The target is a peptidase from Prevotellaceae.

Target sequence: MKQETQDKLKQIKGRFRLMMNGMASQSMREKGLGYSINWGVSLPTLKTLAEEYGKDYELAIELWKENIRECKILATLIMPPADMLPDLACLWVSQVPNQEIAAMVSFNLFQYIEDAKDLAFKWLASESELVQMCGYNVLSRLFMRGDTLDFREINELFDQAKAALESGSLSLQHAVVNMLLRFCSISDEYNKITKSAFKSYDLDIF

Starting binder: SRRRERAQRLALRAYDAYDRYIDHGDQEDLIASLRELAAFLGVSERRLNRAISAVRQVGAGAEAEDELARLLLSKARRR

Modelled complex:
């Protein structure tokens, strides 16, 4: 680790102590967000810090290694997507600790990497609920941009989504529903095939 | 059906507003979308107020998402 990166990391962690919000930290803990360390720093504050430090690959790596909520969120904002290779993305996704980071890393970072679609499909097949959620979160953002799928990909997506809806996990089911809504919005054809494929599910909006 | 189509459009608007809330901190469109969705689905004022409270809390983005999703998935099972 470069001395410059070590100095930035130390500075950032010191700044978190000055910015801590004990009431917000306790509230998240009581709601079961399962962080090892959580300073309660607000998301707008973290976004401002990310803009101050800029994109920085080595700093993002070191921030992500910390078992601190604020460090992981900041890492997702600072990692330059163009430099994140698939193997590193797969490592980070396996290390996602809860649904907040699953959303943050997917929306701030994973959706923008070169291999985002291929990785998302890989993650849908994972045994890990959080990894699957990252896959659905990424796909939802790709569909918002109008990215399309071929017939083989649609069949795989629908098979995985059905399994996820049957999982009993509310968080995973919500990620699937969000993704399906975005998929339906791409075209009338996608809307029709989705409604046909999910007709038997108790989803009032389909 | 026309009811399902309306529900789908309202849900999509709510998720669009949620994305802006997460990306930029824009609360008002999300709160308005939650009110409209709750009215359409027949969700209780107490459930709606919990969702709105989550949107306004600092650091509660994941909770706001969960409350939005509860409105969409559990309206028939939780009323």
């Amino acid at each position: 680790m470069k001395q410059e990166t070590q100095d930035k990391l130390k500075q950032i962690k010191g700044r978190f102590r000055l910015m801590m919000n004990g009431m917000a930290s306790q509230s998240m803990r009581e709601k079961g967000l399962g962080y090892s360390i959580n300073w309660g720093v607000s998301l707008p504050t973290l976004k401002t810090l990310a803009e101050e430090y800029g994109k920085d690959y080595e700093l993002a790596i070191e921030l992500w290694k910390e078992n601190i909520r604020e460090c992981k969120i900041l890492a997702t904002l600072i990692m330059p997507p163009a430099d994140m290779l698939p193997d590193l993305a797969c490592l980070w996704v396996s290390q996602v600790p809860n649904q907040e980071i699953a959303a943050m890393v997917s929306f701030n970072l994973f959706q923008y990497i070169e291999d985002a679609k291929d990785l998302a499909f890989k993650w849908l097949a994972s045994e890990s609920e959080l990894v699957q959620m990252c896959g659905y979160n990424v796909l939802s953002r790709l569909f918002m941009r109008g990215d399309t799928l071929d017939f083989r990909e649609i069949n795989e997506l629908f098979d995985q989504a059905k399994a996820a809806l049957e999982s009993g996990s509310l968080s995973l089911q919500h990620a699937v529903v969000n993704m399906l809504l975005r998929f339906c919005s791409i075209s009338d054809e996608y809307n029709k095939i989705t409604k046909s494929a999910f007709k038997s599910y108790d989803l009032d909006i389909f | 059906s026309r009811r399902r189509e309306r529900a789908q459009r309202l849900a999509l608007r709510a998720y669009d507003a949620y994305d802006r809330y997460i990306d930029h901190g824009d609360q008002e469109d999300l709160i308005a979308s939650l009110r409209e969705l709750a009215a359409f689905l027949g969700v209780s004022e107490r459930r709606l107020n919990r969702a709105i409270s989550a949107v306004r809390q600092v650091g509660a983005g994941a909770e706001a998402e969960d409350e939005l999703a509860r409105l969409l998935l559990s309206k028939a099972r939780r009323r």

Every structure and effect described here is a computed prediction, and none has been checked by experiment.

## Candidate 1

The binder's Arg4 hydrogen-bonds to the target backbone at Leu203 and Phe206, Gln8 bonds to the target's Asn191 and Lys195, and Ile22 rests against the target's Met104. What is the predicted verdict on Arg4→Ser, Gln8→Asp and Ile22→Glu together?

Highly detrimental. The binder has no reliable modelled position. Shortening two hydrogen-bonding side chains and charging a hydrophobic one could each contribute.

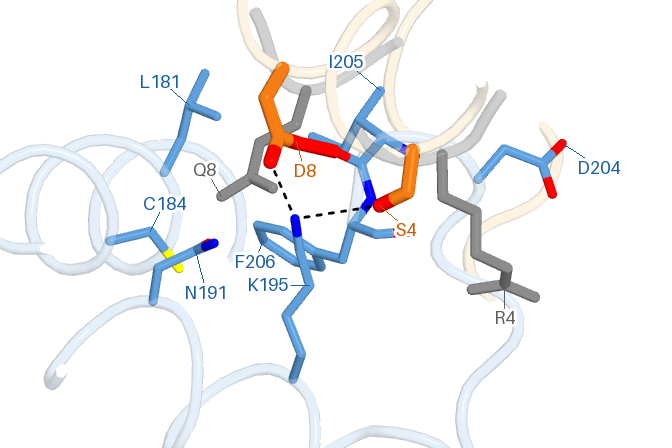
Gln8→Asp and Arg4→Ser near the target's Asn191, Lys195 and Phe206, with old side chains gray, new ones orange and target residues blue. Throughout, dashed lines are the polar contacts of just the one model drawn; only those that persist from model to model count as bonds in the text.

## Candidate 2

Gln8→Asp now comes with Leu12→Val and Glu65→Asp. Leu12 lies against the target's Leu181 and Arg182, while Glu65 grazes its Ala103. Does predicted binding drop?

Yes, it drops, and the binder's placement is again uncertain. Asp8 is a shared suspect, but it is never tested alone.

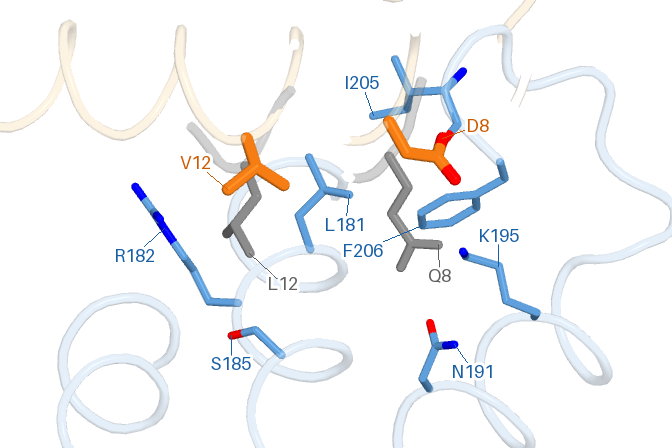
Gln8→Asp and Leu12→Val near the target's Leu181, Arg182, Asn191 and Lys195.

## Candidate 3

Ala7, in the binder's first helix, touches the target's Ile205. Is Ala7→Leu good or bad for predicted binding?

Neither. Leucine also reaches the target's Asp204, but the binder's Gln8 loses its bond to Lys195, perhaps cancelling any gain.

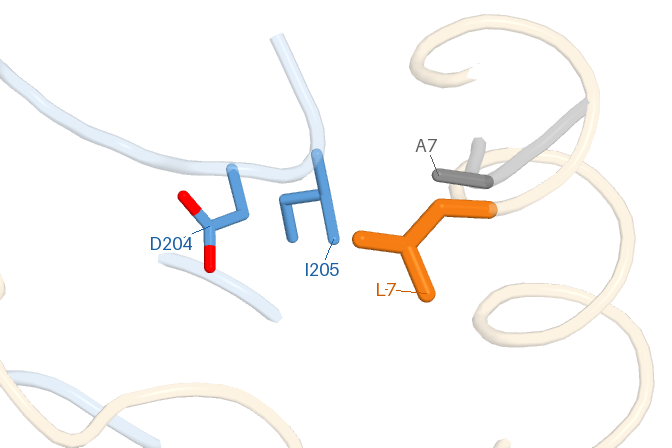
Ala7→Leu beside the target's Asp204 and Ile205.

## Candidate 4

Gln57, in a binder loop, hydrogen-bonds to the target's Lys31. What is the expected effect of Gln57→Arg?

Neutral. Arginine gives up that bond and only brushes the target's Ser27. New contacts elsewhere, including a bond from the binder's Glu63 to Ser27, may compensate.

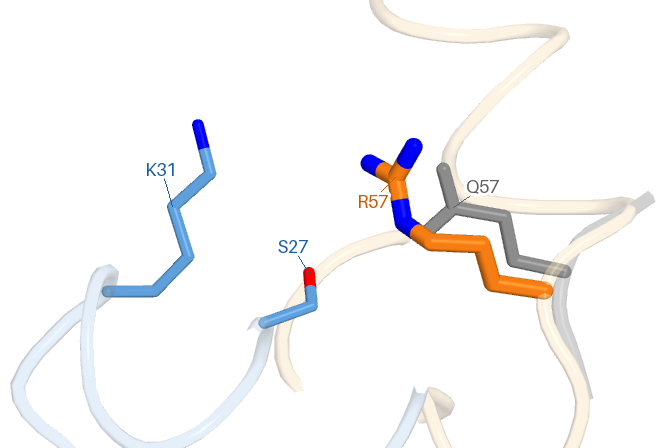
Gln57→Arg near the target's Ser27 and Lys31.

## Candidate 5

Asp66, in the binder's fourth helix, hydrogen-bonds to the target's Gln99. If Asp66→Tyr were the only difference from the parent sequence, the best design so far, would predicted binding remain the same?

Yes, roughly. The ring settles against the target's Leu170, possibly offsetting the lost bond and contacts lost at binder positions 12 and 57. The starting design remains the parent sequence.

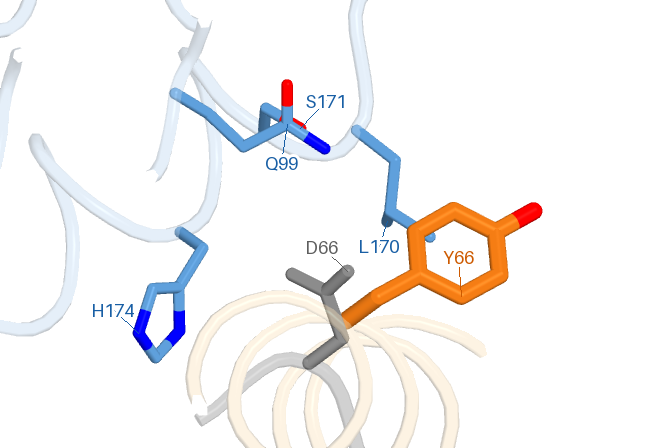
Asp66→Tyr near the target's Gln99 and Leu170.

## Candidate 6

Next door, the binder's Glu65 makes only its glancing contact with the target's Ala103. What is the predicted verdict on Glu65→Gln?

Beneficial, and the replacement is kept. Glutamine lies against the target's His174 and hydrogen-bonds to it. Engaging this histidine probably outweighs the contacts that the binder's Ala62 and Asp66 lose with Glu100 and Gln99.

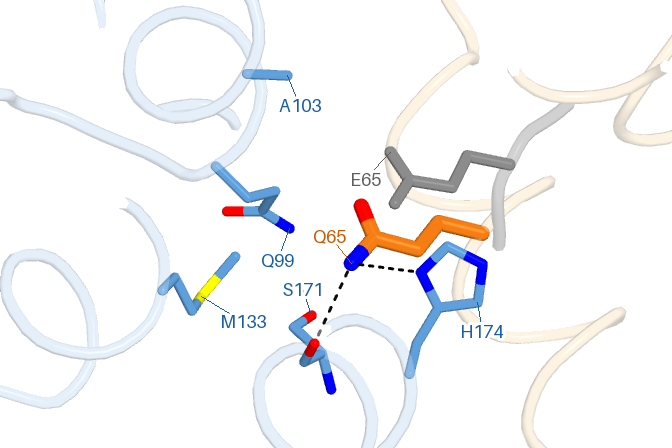
Glu65→Gln near the target's Ala103 and His174.

## Candidate 7

The binder's Ala7 still touches the target's Ile205. With Ala7→Lys, does predicted binding drop?

No, it climbs, and Lys7 joins the parent sequence. It runs along the target's Asp204 and Ile205 and hydrogen-bonds to the backbone of Leu203, while the binder's Arg4 and Gln8 gain contacts with the same loop. Leucine offered bulk too, so lysine's reach and polar tip likely make the difference.

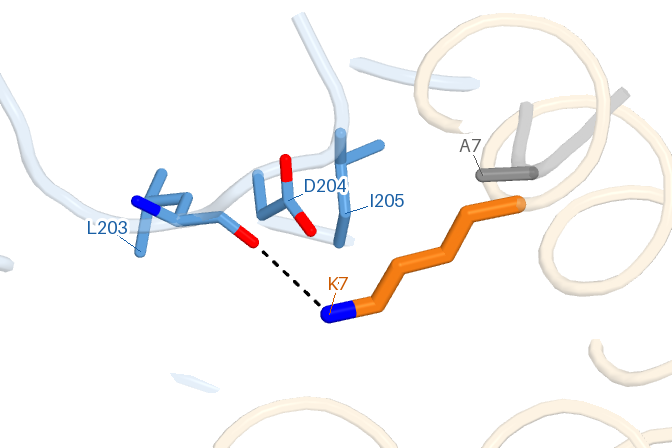
Ala7→Lys against the target's Leu203, Asp204 and Ile205.

## Candidate 8

In the current parent sequence, Asp66 hydrogen-bonds to the target's Ser171. Is Asp66→Gln good or bad for predicted binding?

Good, so it is carried forward. Yet glutamine only skims the target's Gln99, Leu170 and Ser171, and the contacts do not explain the gain.

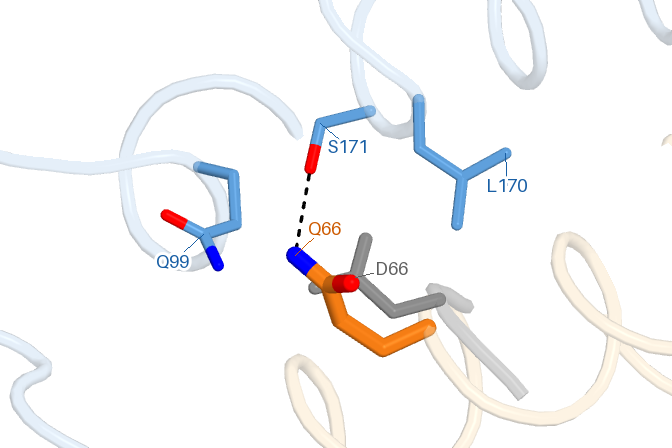
Asp66→Gln near the target's Gln99, Leu170 and Ser171.

## Candidate 9

The binder's Arg70 leans on the target's Leu170. What is the expected effect of Arg70→Lys?

Neutral, and arginine stays. Lysine keeps the charge but makes only faint contact with Leu170, suggesting that this contact contributes little.

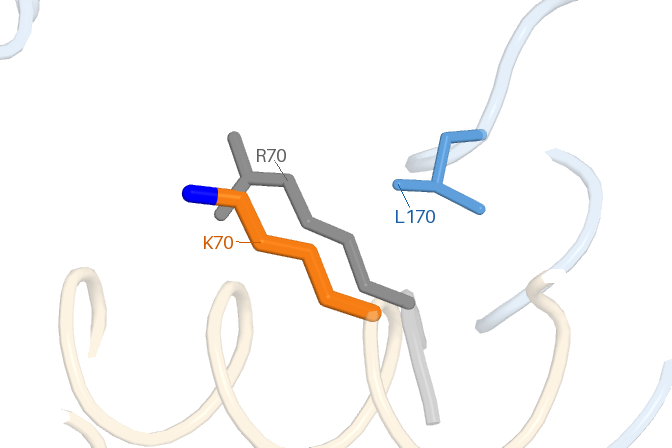
Arg70→Lys beside the target's Leu170.

## Candidate 10

The binder's Gln8 bonds to the target's Asn191 and Lys195 and touches Ile205. With Gln8→Arg alone, would predicted binding remain the same?

No, it would decrease. Arginine keeps the Asn191 bond but puts a positive charge near Lys195, so repulsion probably replaces a hydrogen bond. The binder's Leu12 also loses contact with Arg182.

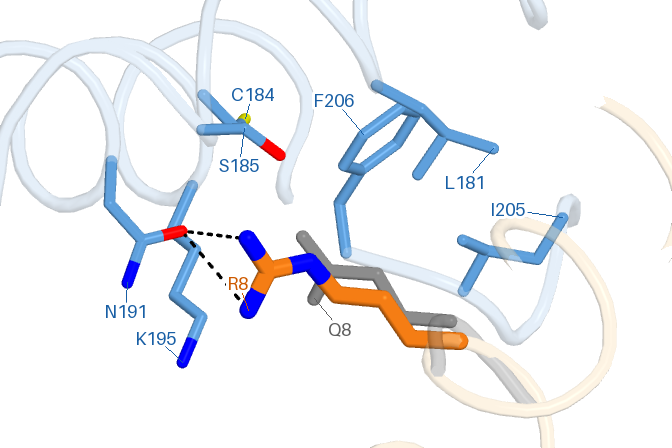
Gln8→Arg near the target's Asn191, Lys195 and Ile205.

## Candidate 11

Along the binder's fourth helix, Glu63 touches the target's Lys31, Gln66 skims the area around Ser171, and Leu73 sits against Gln173, His174 and Val177. What is the predicted verdict on Glu63→Ile, Gln66→Leu and Leu73→Tyr?

Highly detrimental. Ile63 meets the target's Met28 and Lys31, Leu66 stays peripheral, and Tyr73 trades Gln173 and Val177 for Leu170. The binder's Lys7 swaps its backbone bond for a salt bridge with Asp204. Tyrosine may fit leucine's site poorly, but the blame cannot be assigned to one replacement.

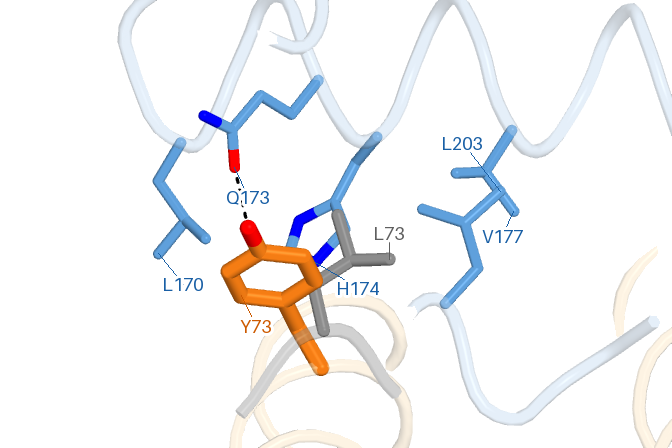
Leu73→Tyr near the target's Leu170, Gln173, His174 and Val177.

## Candidate 12

The binder's Leu12 covers the target's Leu181 and Arg182, Ala69 sits against Leu170 and His174, and Leu72 grazes Leu203. With Leu12→Gly, Ala69→Gln and Leu72→Ile, does predicted binding drop?

Yes, steeply. Gly12 hardly reaches the target, Gln69 keeps His174 but loses Leu170, and Ile72 brushes Val177 and Ile205. Glycine removes hydrophobic surface and tends to loosen helices, a plausible cause that this combination cannot isolate.

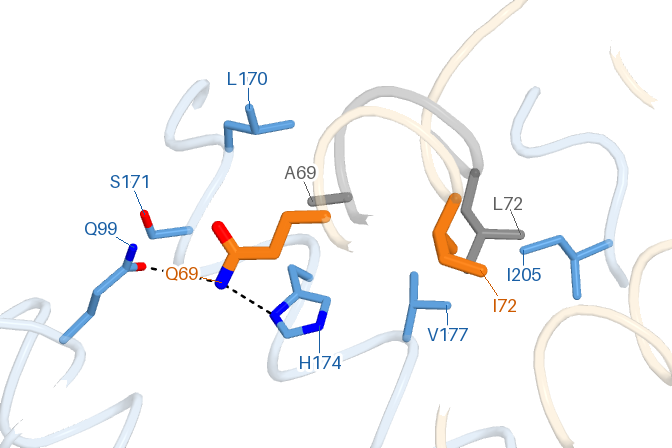
Ala69→Gln and Leu72→Ile near the target's Leu170, His174, Val177 and Ile205.

## Candidate 13

The binder's Arg4 lies along the target's Asp204, Ile205 and Phe206, bonding to the Phe206 backbone. Is Arg4→Tyr good or bad for predicted binding?

Very bad. Tyrosine keeps the backbone bond but leaves Asp204 and touches the target's Lys195, which loses its bond to the binder's Gln8. Removing a positive charge beside an acidic loop and disturbing Gln8 may both matter.

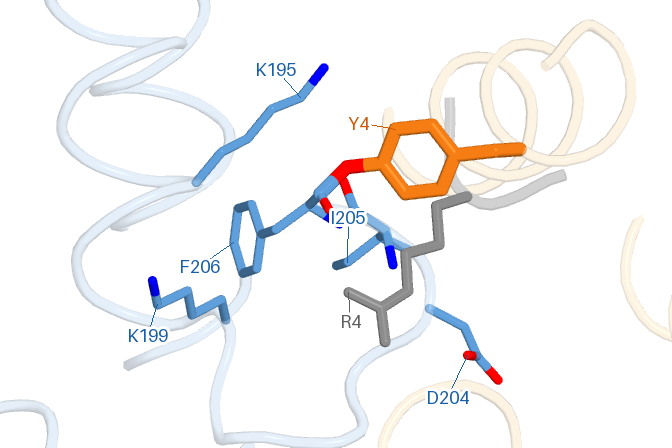
Arg4→Tyr near the target's Lys195, Asp204, Ile205 and Phe206.

## Candidate 14

The binder's Tyr15 hydrogen-bonds to the target's His174, contacts Val177, Asn178 and Leu181, and bonds through its backbone to Arg182. What is the expected effect of Tyr15→Glu?

Positive, and Glu15 enters the parent sequence. It gives up Val177 and Leu181 but keeps both bonds and adds one to Asn178, while the binder's Arg4 gains a salt bridge with Asp204. A carboxylate seems to suit this polar patch better than a ring.

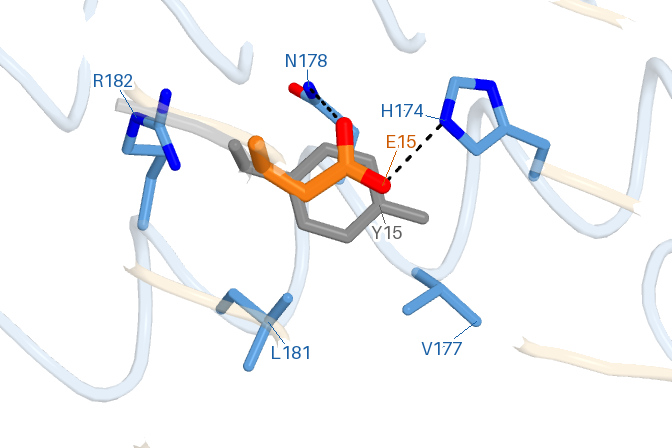
Tyr15→Glu near the target's His174, Asn178 and Arg182.

## Candidate 15

The binder's Gly25 grazes the target's Leu43, Ala60 has no lasting contact, and Gln66 skims Gln99 and Leu170. If Gly25→Asp, Ala60→Met and Gln66→Met were the only differences, would predicted binding remain the same?

Yes, about the same, so none is kept. Asp25 meets the target's Pro44, Met60 reaches Ala24 and Met28, and Met66 remains marginal. Losses elsewhere, including the binder's Glu15 bond to Asn178, may offset the new contacts.

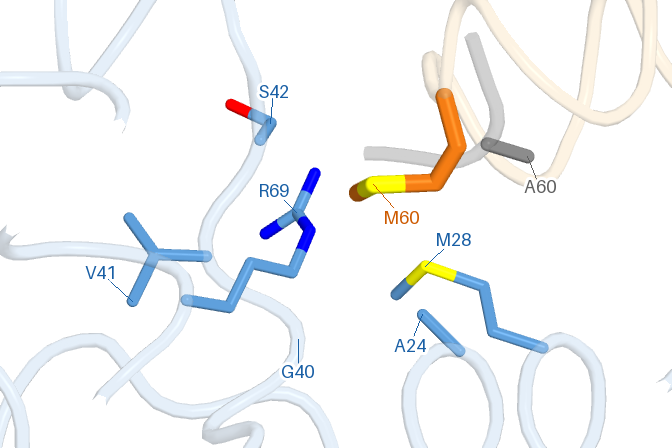
Ala60→Met near the target's Ala24 and Met28, with the old binder laid onto the new pose.

## Candidate 16

The binder's Ala60 still makes no persistent contact with the target. What is the predicted verdict on Ala60→Trp?

Detrimental. Tryptophan touches the target's Ala24 and Ser27, and added contacts do not explain a loss. Since methionine was tolerated alongside other replacements, the rigid ring may be harder to accommodate.

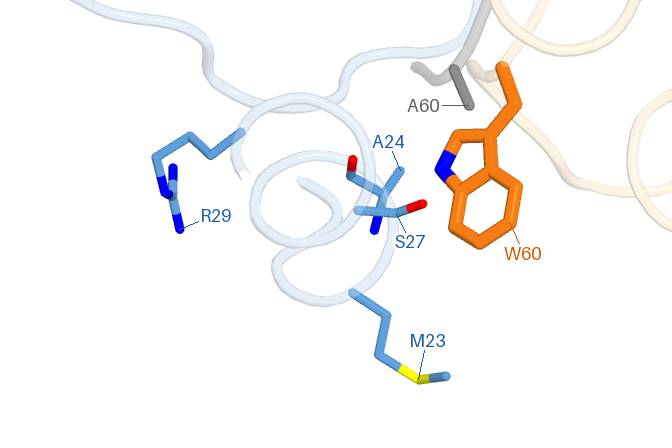
Ala60→Trp beside the target's Ala24 and Ser27.

## Candidate 17

The binder's Ala60 stands clear of the target, Gln65 touches Gln99 and bonds to His174, and Ala76 grazes the loop from Asp202 to Asp204. With Ala60→Gly, Gln65→Asp and Ala76→Arg, does predicted binding drop?

No, it climbs, and all three are kept. Asp65 bonds to the target's Ser171 while still touching His174, and the binder's Gln57 bonds to Lys31 again. Gly60 and Arg76 make no stable contact. Asp65 has the most direct explanation, but it is not tested alone and also appeared in the weaker second candidate.

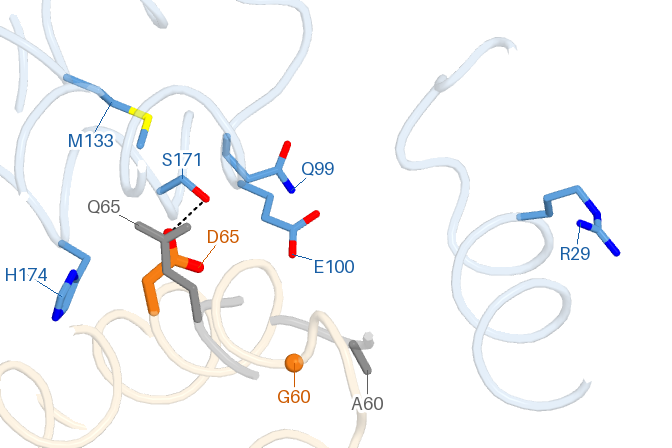
Gln65→Asp and Ala60→Gly near the target's Arg29, Ser171 and His174.

## What the predictions favor

The last candidate is the best overall, with a confidently modelled interface and far better predicted binding than the start. It carries Ala7→Lys, Tyr15→Glu, Ala60→Gly, Glu65→Asp, Asp66→Gln and Ala76→Arg.

Final binder: SRRRERKQRLALRAEDAYDRYIDHGDQEDLIASLRELAAFLGVSERRLNRAISAVRQVGGGAEADQELARLLLSKRRRR

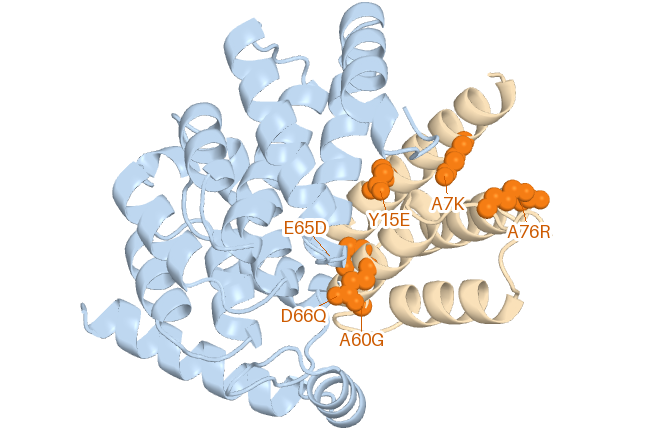
The final complex, with the target pale blue, the binder pale orange and side chains that differ from the start as orange spheres.

On the binder's first helix, the predictions favor long, positive side chains at 4 and 7, against the target's loop from Leu203 to Phe206, and a neutral amide at 8 for Asn191 and Lys195. Glu15 suits the target's His174 and Asn178. Asp16, Asp19 and Asp23 form salt bridges in the target's basic patch of Arg141 and Arg182, though they were never varied.

On the fourth helix, the predictions favor a hydrogen-bonding side chain at 65, facing the target's Ser171 and His174, and glutamine at 66. The binder's Leu12, Ile22, Ala69 and Leu73 supply hydrophobic contact, and Glu63 pairs with the target's Lys31. These look worth keeping, although they were replaced only in combinations. Positions 57 and 70 tolerated the replacements tried.

The clearest things to avoid are tyrosine at 4, a positive charge at 8 and tryptophan at 60. Added bulk alone brings no predicted gain here, and this target appears to prefer well-placed hydrogen bonds and matching charges.